# Fitting a helical minibinder to a nonpolar patch with acidic edges

How do you cover exposed hydrocarbon when carboxylates sit right beside it? This is the problem posed by a mostly helical site on the isopenicillin-N N-acyltransferase like protein from Actinomycetes. Burying its leucines, valines and methionine is favorable, but any acidic or hydroxyl group that loses water along the way needs a new partner.

Target sequence: MSMNPAPSTFPRLQASGPPLERGRSYGRLAQRQIHGSIQGYAAVFRHYQGWDWNQVQSRATVFMPIIEEFSPATAQEIVGIADGAGVEVADILALNTRSEIMFTSGDPANIPTECTSFCLTPEVTASKRLIAGQNWDWLLHARQTSVVLEVRREDGPDFITLVEAGLLAKVGLNQSGVGICTNTLISSHAEGRPAVPYHVLLRSVLDSDSGDDAAKRIIEASRANSANYLIVDDSGFCQDLETTPVAGGVERLGPSAGVITHANHFLKAELTARDVYVERKRHTLDRLRSIDRSLRTAGSHSLDTVKSALTDHSFEPNSVCQHPNMDLPEPERTCTVAGAILDVTERTMHVAAGNPCEADWRSYGLAR

Starting binder, 74 residues: MTKKERIKKWYDLIEEYLKKKGNPFLLKIASQFLRIAFNNFDDSEEDFIESIFFYLIKFLERFLSEEELFEIFK

Computed backbone of the complex, before any changes:
Amino acid sequence: MSMNPAPSTFPRLQASGPPLERGRSYGRLAQRQIHGSIQGYAAVFRHYQGWDWNQVQSRATVFMPIIEEFSPATAQEIVGIADGAGVEVADILALNTRSEIMFTSGDPANIPTECTSFCLTPEVTASKRLIAGQNWDWLLHARQTSVVLEVRREDGPDFITLVEAGLLAKVGLNQSGVGICTNTLISSHAEGRPAVPYHVLLRSVLDSDSGDDAAKRIIEASRANSANYLIVDDSGFCQDLETTPVAGGVERLGPSAGVITHANHFLKAELTARDVYVERKRHTLDRLRSIDRSLRTAGSHSLDTVKSALTDHSFEPNSVCQHPNMDLPEPERTCTVAGAILDVTERTMHVAAGNPCEADWRSYGLAR
Amino acid sequence: MTKKERIKKWYDLIEEYLKKKGNPFLLKIASQFLRIAFNNFDDSEEDFIESIFFYLIKFLERFLSEEELFEIFK
């Protein structure tokens, strides 16, 4: 695979209309990046599982009826994305279930599940507005395939999300003032079971009208994977939801002294799930300590303070801001793909494409 | 006739109707679901084949009337 330079910004795409039509719009606008996503994950599954892409597609198809039952609109949108991009429905299903398929078929130690997230309540921000955000660490190919997707529609709130092309959502916010950041968690429970996929649940948060509505959707869903959902809204809602696939497997974390922080390990002991990531990837502990040191200081935090916190290189190589190890085979290369900061009050998302220590930040606002 | 063979017959009726009506988008989608159902699942997995077929019907209901669906399967 050739070494293309990372983009200085992610493309901003505006998709609109009813579910099938907005899916077609997204697929058409992101056609090149969607093909890049397919190629990137085909290489990853070949490398770790020894599978060709049609085997990945086959595994993804069990989720189609589940997605339809959970959200008919989302199932229509998936069909639309495939149509617009000129690829198969099974391609888009595979992209949106890649986490589920990785978890059921691979060694958890080989899964790139690194994120560092935070929320600051108005009491600790200079602006007196709630600020949330994260570094999203993932596979290097995602630098070439990520987009800023804006959706305009009549059947739910408009939203904007930083996302890999072809996937439904990742980090973002909506016109109702709801925001989402997220961290992969891995438990000893049945990860990747045939239930509602992670990226479908992330999209359902962006479909919601409030933090409480979003939390209810995550809690009540039959979930396929463990994950942390940091849900915020413009009324002051701010919670991590640590989840497992087991019914009742949800614990809530609220702010302490105006701050929430999270990485990639369970913080709530009440979950009976055994964390299988932290023993294999202890840097998650170091990353949490680093972001805490940056954000739990006295005084008020500005946007610049937050951007600086996301540049932290303590405990390299797997620091809050991670640079790729180019000596590794390409499918093993991981890095900070992006930094993202959410101001749900102003409906504005700030994105650094690539490592926050060297990337320029760009602001993306939803119209009021 | 097995369940798999019956579902295949029903897929064939859908394709025949969509070809006659001249709806290339819906025909393309039906063909993809046929491939998903029959190329990815073996005989021991007939319930998945049926689930994918049921999803196709639910999808088509958004574009075809009850009368059209009745005509396909009469």

Every structure and effect here comes from comparing computed models, and none is measured. Each step edits the incumbent, the best binder so far. Edited positions always belong to the binder, whose helix 2, helix 3 and intervening loop face the target.

## The loop and helix 3

Step 1 is F41Y+R62K. In the loop, F41 rests on target T61 and V62, while R62 in helix 3 forms a salt bridge with target E68 and touches target Q76. Predicted affinity decreases. The variant cannot be placed reliably, so contacts cannot tell us whether the added hydroxyl or the shorter cation is responsible.

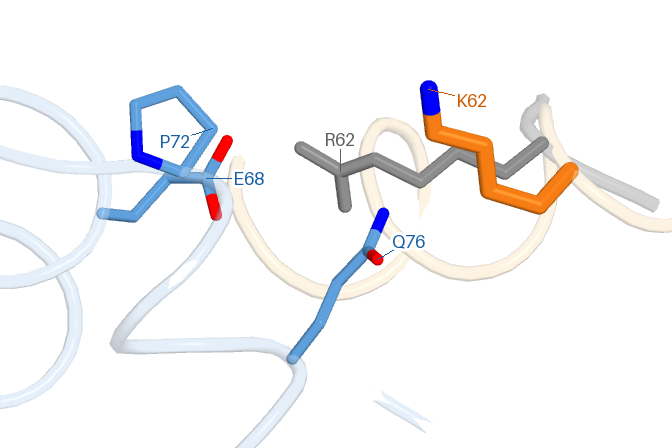
R62K overlaid on the incumbent's pose, with the old side chain gray, the new one orange, and target E68, P72 and Q76 blue. Here and below, any dashes link polar atoms that lie close in one sampled model; the text goes by what most predictions agree on, which may be fewer bonds.

Step 2, N40D+Y55K, changes an asparagine in helix 2 that touches target S58 and a tyrosine in helix 3 that lies against target M64 and E68. The pair is predicted to destabilize the complex. No dependable pose emerges, though both edits introduce charges that may be costly to shield from water.

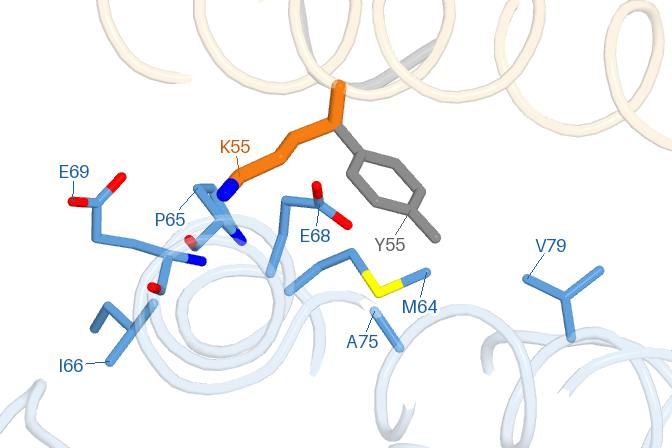
Y55K overlaid on the incumbent's pose, near target M64, P65 and E68.

In step 3, F41L+F59R replaces two phenylalanines, the first on target T61 and V62 and the second, in helix 3, on target V79. Predicted affinity falls, and the binder's position becomes uncertain. Arginine seems a poor partner for valine, but its effect cannot be separated from the loop edit.

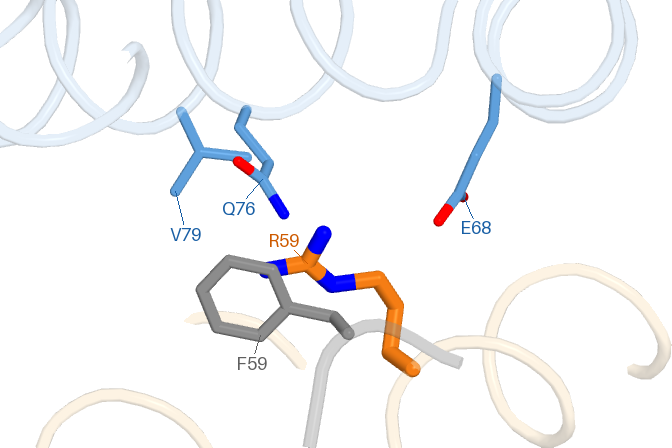
F59R with target E68, Q76 and V79.

## Helix 2 and its neighbors

Step 4 combines F25E+Q32F+F48M. On helix 2, F25 lies against target L20, R24 and D83, and Q32 hydrogen-bonds to the backbone of target V89. F48 in helix 3 touches target V62. Predicted affinity decreases, with no trustworthy geometry to inspect. Glutamate may repel target D83, and phenylalanine cannot supply glutamine's hydrogen bond.

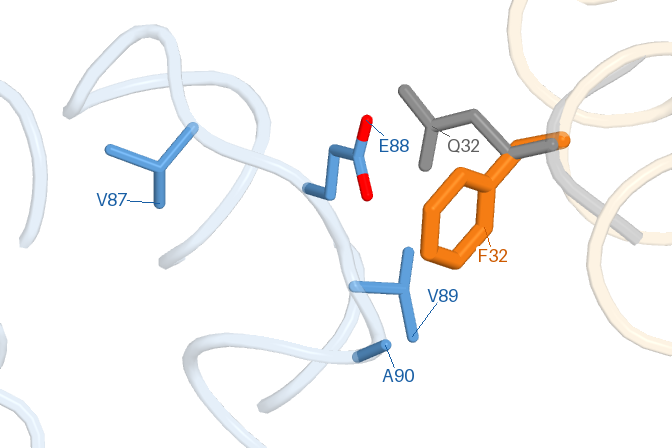
Q32F overlaid on the incumbent's pose, beside target E88, V89 and A90.

Step 5, Q32F+R62S, replaces the amide that bonds to target V89 and the cation that pairs with target E68. These edits are predicted to destabilize the complex, and the pose is unresolved. One plausible cost is a target backbone group left without its partner.

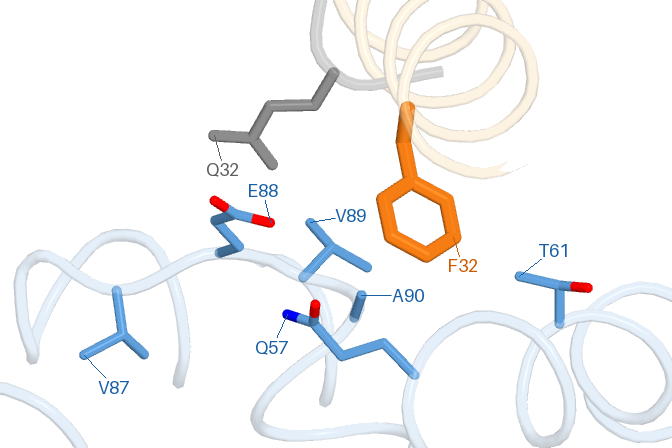
Q32F with target T61, E88, V89 and A90.

Step 6 is F25K+S31D+F41N. F25 covers target L20, R24 and D83, F41 covers target T61 and V62, and S31 in helix 2 has no consistent partner. Predicted affinity drops. The new contacts are uncertain, but exchanging two rings for polar side chains probably gives up nonpolar burial at both ends of the site.

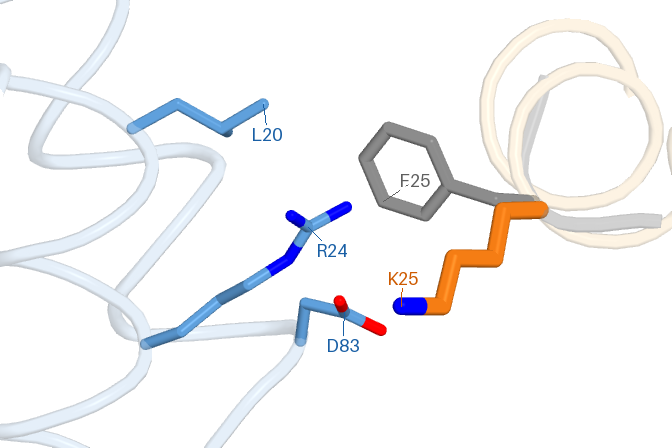
F25K overlaid on the incumbent's pose, against target L20, R24 and D83.

In step 7, Y55K+R62E alters two neighbors of target E68: the tyrosine that leans on it and the arginine that pairs with it. The combination is predicted to destabilize the complex. Without a reliable pose, repulsion between binder E62 and target E68 is only a reasonable guess.

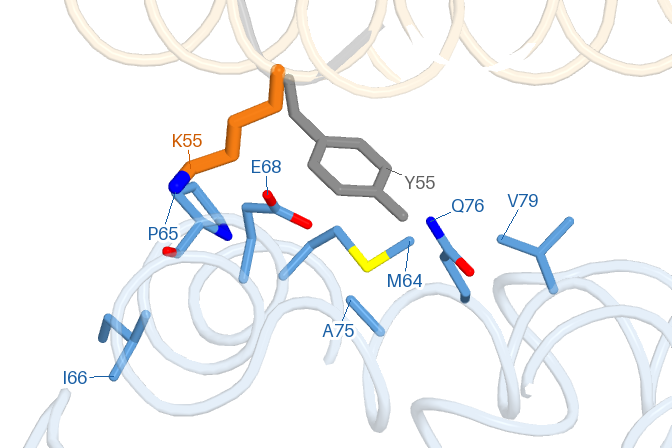
Y55K overlaid on the incumbent's pose, among target M64, E68, Q76 and V79.

Step 8, Q32I+R62P, again changes the partners of the target's V89 backbone and E68 side chain. Predicted affinity decreases, so the starting design is still the incumbent. The variant has no well-defined placement. Isoleucine's side chain cannot hydrogen-bond, and proline, lacking a backbone NH, may distort helix 3.

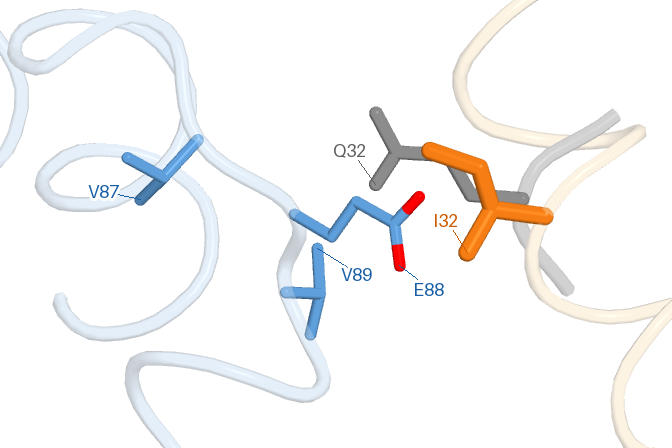
Q32I overlaid on the incumbent's pose, beside target V87, E88 and V89.

## Along the target helix from T61 to E68

Step 9 is F48I+Y55T, both in helix 3. F48 touches target V62, and Y55 lies on target M64 and E68. Predicted affinity increases greatly, and this variant becomes the incumbent.

T55 keeps both of the tyrosine's partners, whereas I48 makes no lasting contact. Elsewhere, binder K58 reaches target E68 and binder F59 reaches target L20, while binder R35 loses its salt bridge to target E88. Smaller side chains may let helix 3 settle more snugly, although neither edit can claim the gain alone. Notice that the new contacts belong to unedited residues.

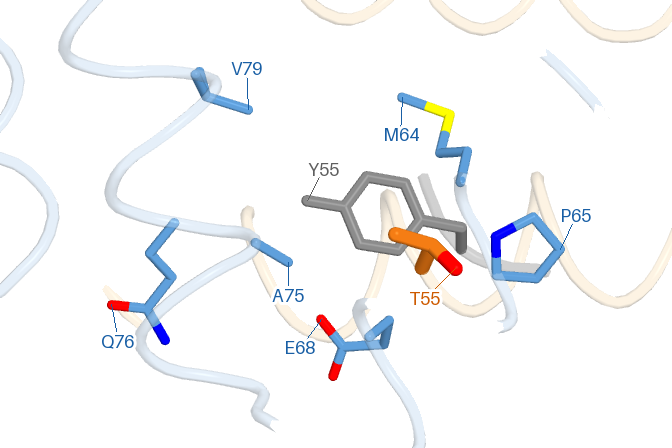
Y55T with target M64, P65 and E68.

Step 10 applies F41M+R62T. In the new incumbent, F41 touches only target T61, and R62 lies against target Q76 and hydrogen-bonds to it. The pair is predicted to stabilize the complex, and both edits carry forward.

M41 stays on target T61, while T62 only grazes target Q76. Binder R35 regains its bridge to target E88, binder I36 adds target V89, and binder I48 meets target V62. A small adjustment across the interface may more than repay the lost hydrogen bond.

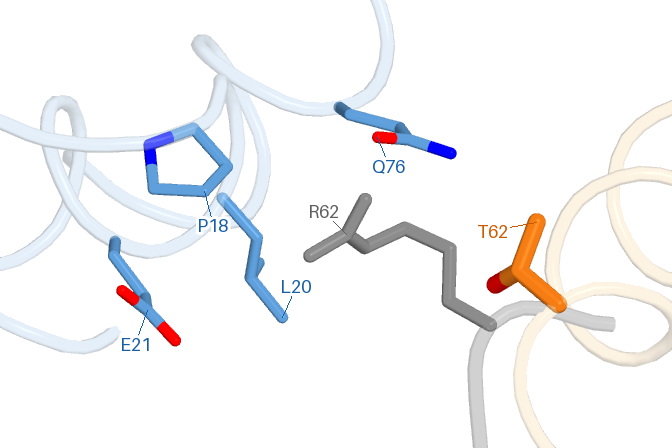
R62T with target L20, E21 and Q76.

Step 11 is I36N+M41F+I52W. I36 in helix 2 touches target T61, V89 and A90, M41 touches target T61, and I52 in helix 3 touches target P65. Predicted affinity rises, and all three edits enter the incumbent.

W52 spreads across target T61, M64, P65 and L93 and hydrogen-bonds to that threonine's backbone. N36 keeps only target T61, and the restored F41 covers target T61 and V62. Binder F33 loses target M64, and binder I48 loses target V62. Tryptophan offers a broad nonpolar face together with an NH donor, which likely suits this spot. The asparagine may make room for it, but the edits are not tested separately.

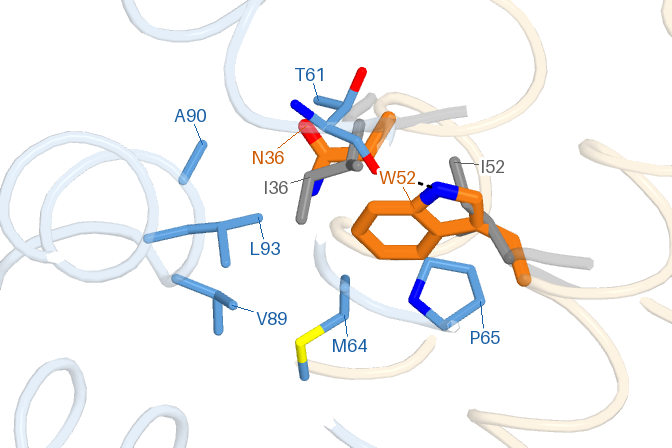
I52W and I36N among target T61, M64, P65, V89, A90 and L93.

## The center and the polar rim

Step 12, N36Y+W52V+T62N, changes the asparagine on target T61, the tryptophan spanning target T61, M64, P65 and L93, and the threonine that brushes target Q76. Predicted affinity decreases sharply, and no reliable pose remains. Valine can reproduce neither the indole's reach nor its hydrogen bond, which is a likely cost, and tyrosine may add crowding.

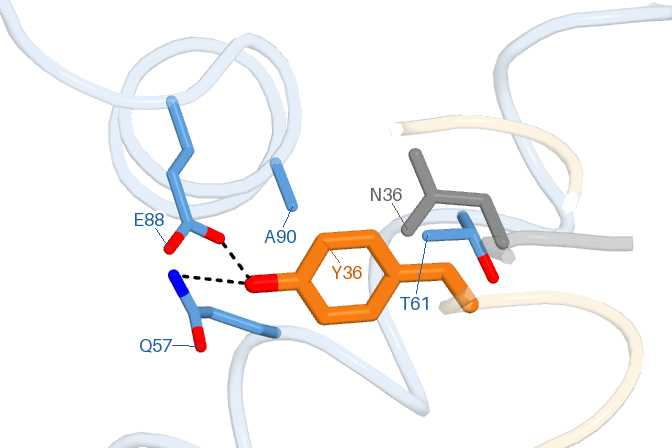
N36Y with target Q57, T61, E88 and A90.

Step 13 makes R35Y+N40L on helix 2. R35 pairs with target E88, and N40 now hydrogen-bonds to target S58. The edits are predicted to destabilize the complex severely. The resulting geometry is uncertain, but tyrosine lacks the charge and leucine the amide, so losing these polar links may explain the result.

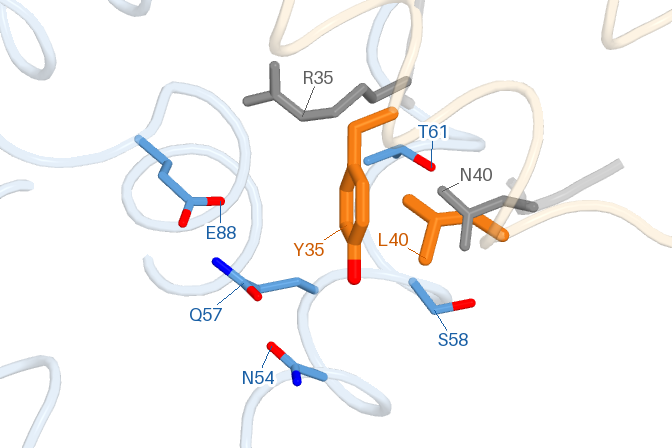
N40L and R35Y with target S58, T61 and E88.

## Around target L20, E68 and V79

In step 14, S51H+F59L edits helix 3, where S51 touches target P65 and F59 spans target L20 and V79. There is a large decrease in predicted affinity. H51 still touches target P65, but L59 only skims target L20, Q76 and V79. Leucine is apparently too short to fill the ring's place, though the bulkier histidine could also contribute.

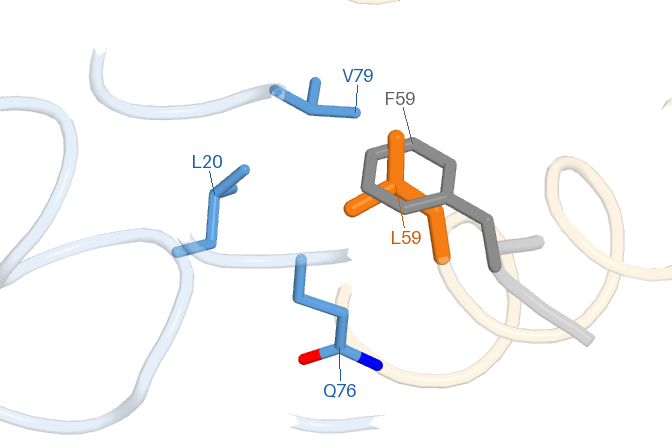
F59L with target L20, Q76 and V79.

Step 15, R35K+K58R, exchanges cations. R35 forms a salt bridge with target E88, and K58 rests against target E68. Predicted affinity is essentially unchanged, so the incumbent stays. K35 preserves its bridge, and R58 adds one to target E68. Salt bridges near solvent compete with water, which may be why the extra one brings no clear benefit.

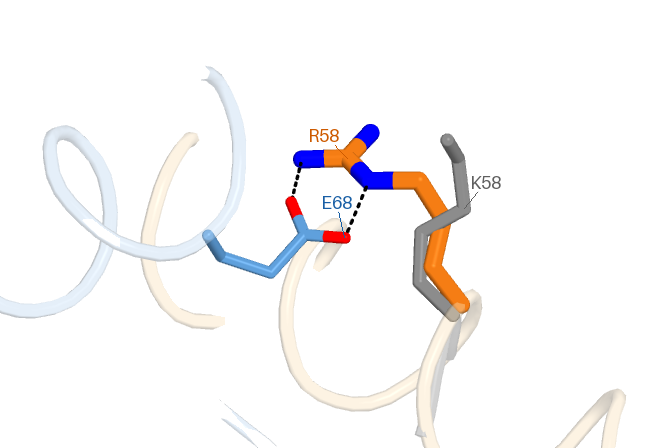
K58R beside target E68.

Step 16 is T55H+F59W. T55 sits on target M64 and E68, and F59 on target L20 and V79. Together the edits are predicted to destabilize the complex strongly, and the binder cannot be positioned with confidence. Both enlarge side chains on one face of helix 3, possibly holding it away from the target.

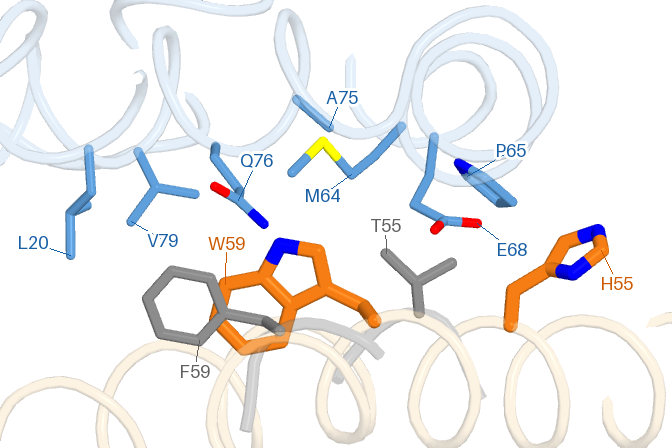
F59W and T55H among target L20, M64, E68 and V79.

## The whole interface

The best design is the incumbent from step 11, with a confidently modelled interface and far higher predicted affinity than the start. It carries I36N+F48I+I52W+Y55T+R62T, and position 41 has returned to phenylalanine.

Final binder: MTKKERIKKWYDLIEEYLKKKGNPFLLKIASQFLRNAFNNFDDSEEDIIESWFFTLIKFLETFLSEEELFEIFK

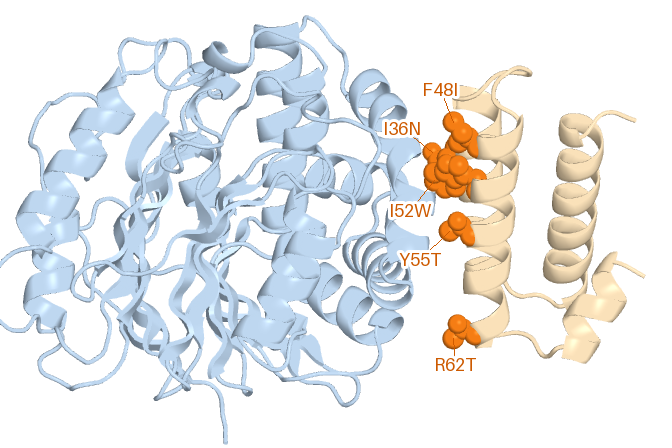
The final complex, with the target pale blue, the binder pale orange, and side chains that differ from the start as orange spheres.

## What this target wants from a binder

The predictions favor aromatic side chains at particular binder positions: W52 over target T61, M64, P65 and L93, F59 across target L20 and V79, and F41 on target T61 and V62, where methionine also appears in an improved variant. Binder F25 and F63 add cover on target L20. Between W52 and F59, the predictions favor a compact threonine at 55, and smaller residues are also accommodated at 48 and 62.

Around this core, the favored design matches polar groups. Binder Q32 bonds to the target's V89 backbone, binder N40 to target S58, binder K28 to target D83, and arginine or lysine at binder position 35 to target E88.

The predictions argue against charged replacements at 25, 55 or 59, nonpolar ones at 32 or 40, shrinking W52, and resizing F59 in either direction. Because every step combines edits, each of these preferences is an inference. Together they favor nonpolar side chains sized to the local surface, with the polar groups around them kept paired.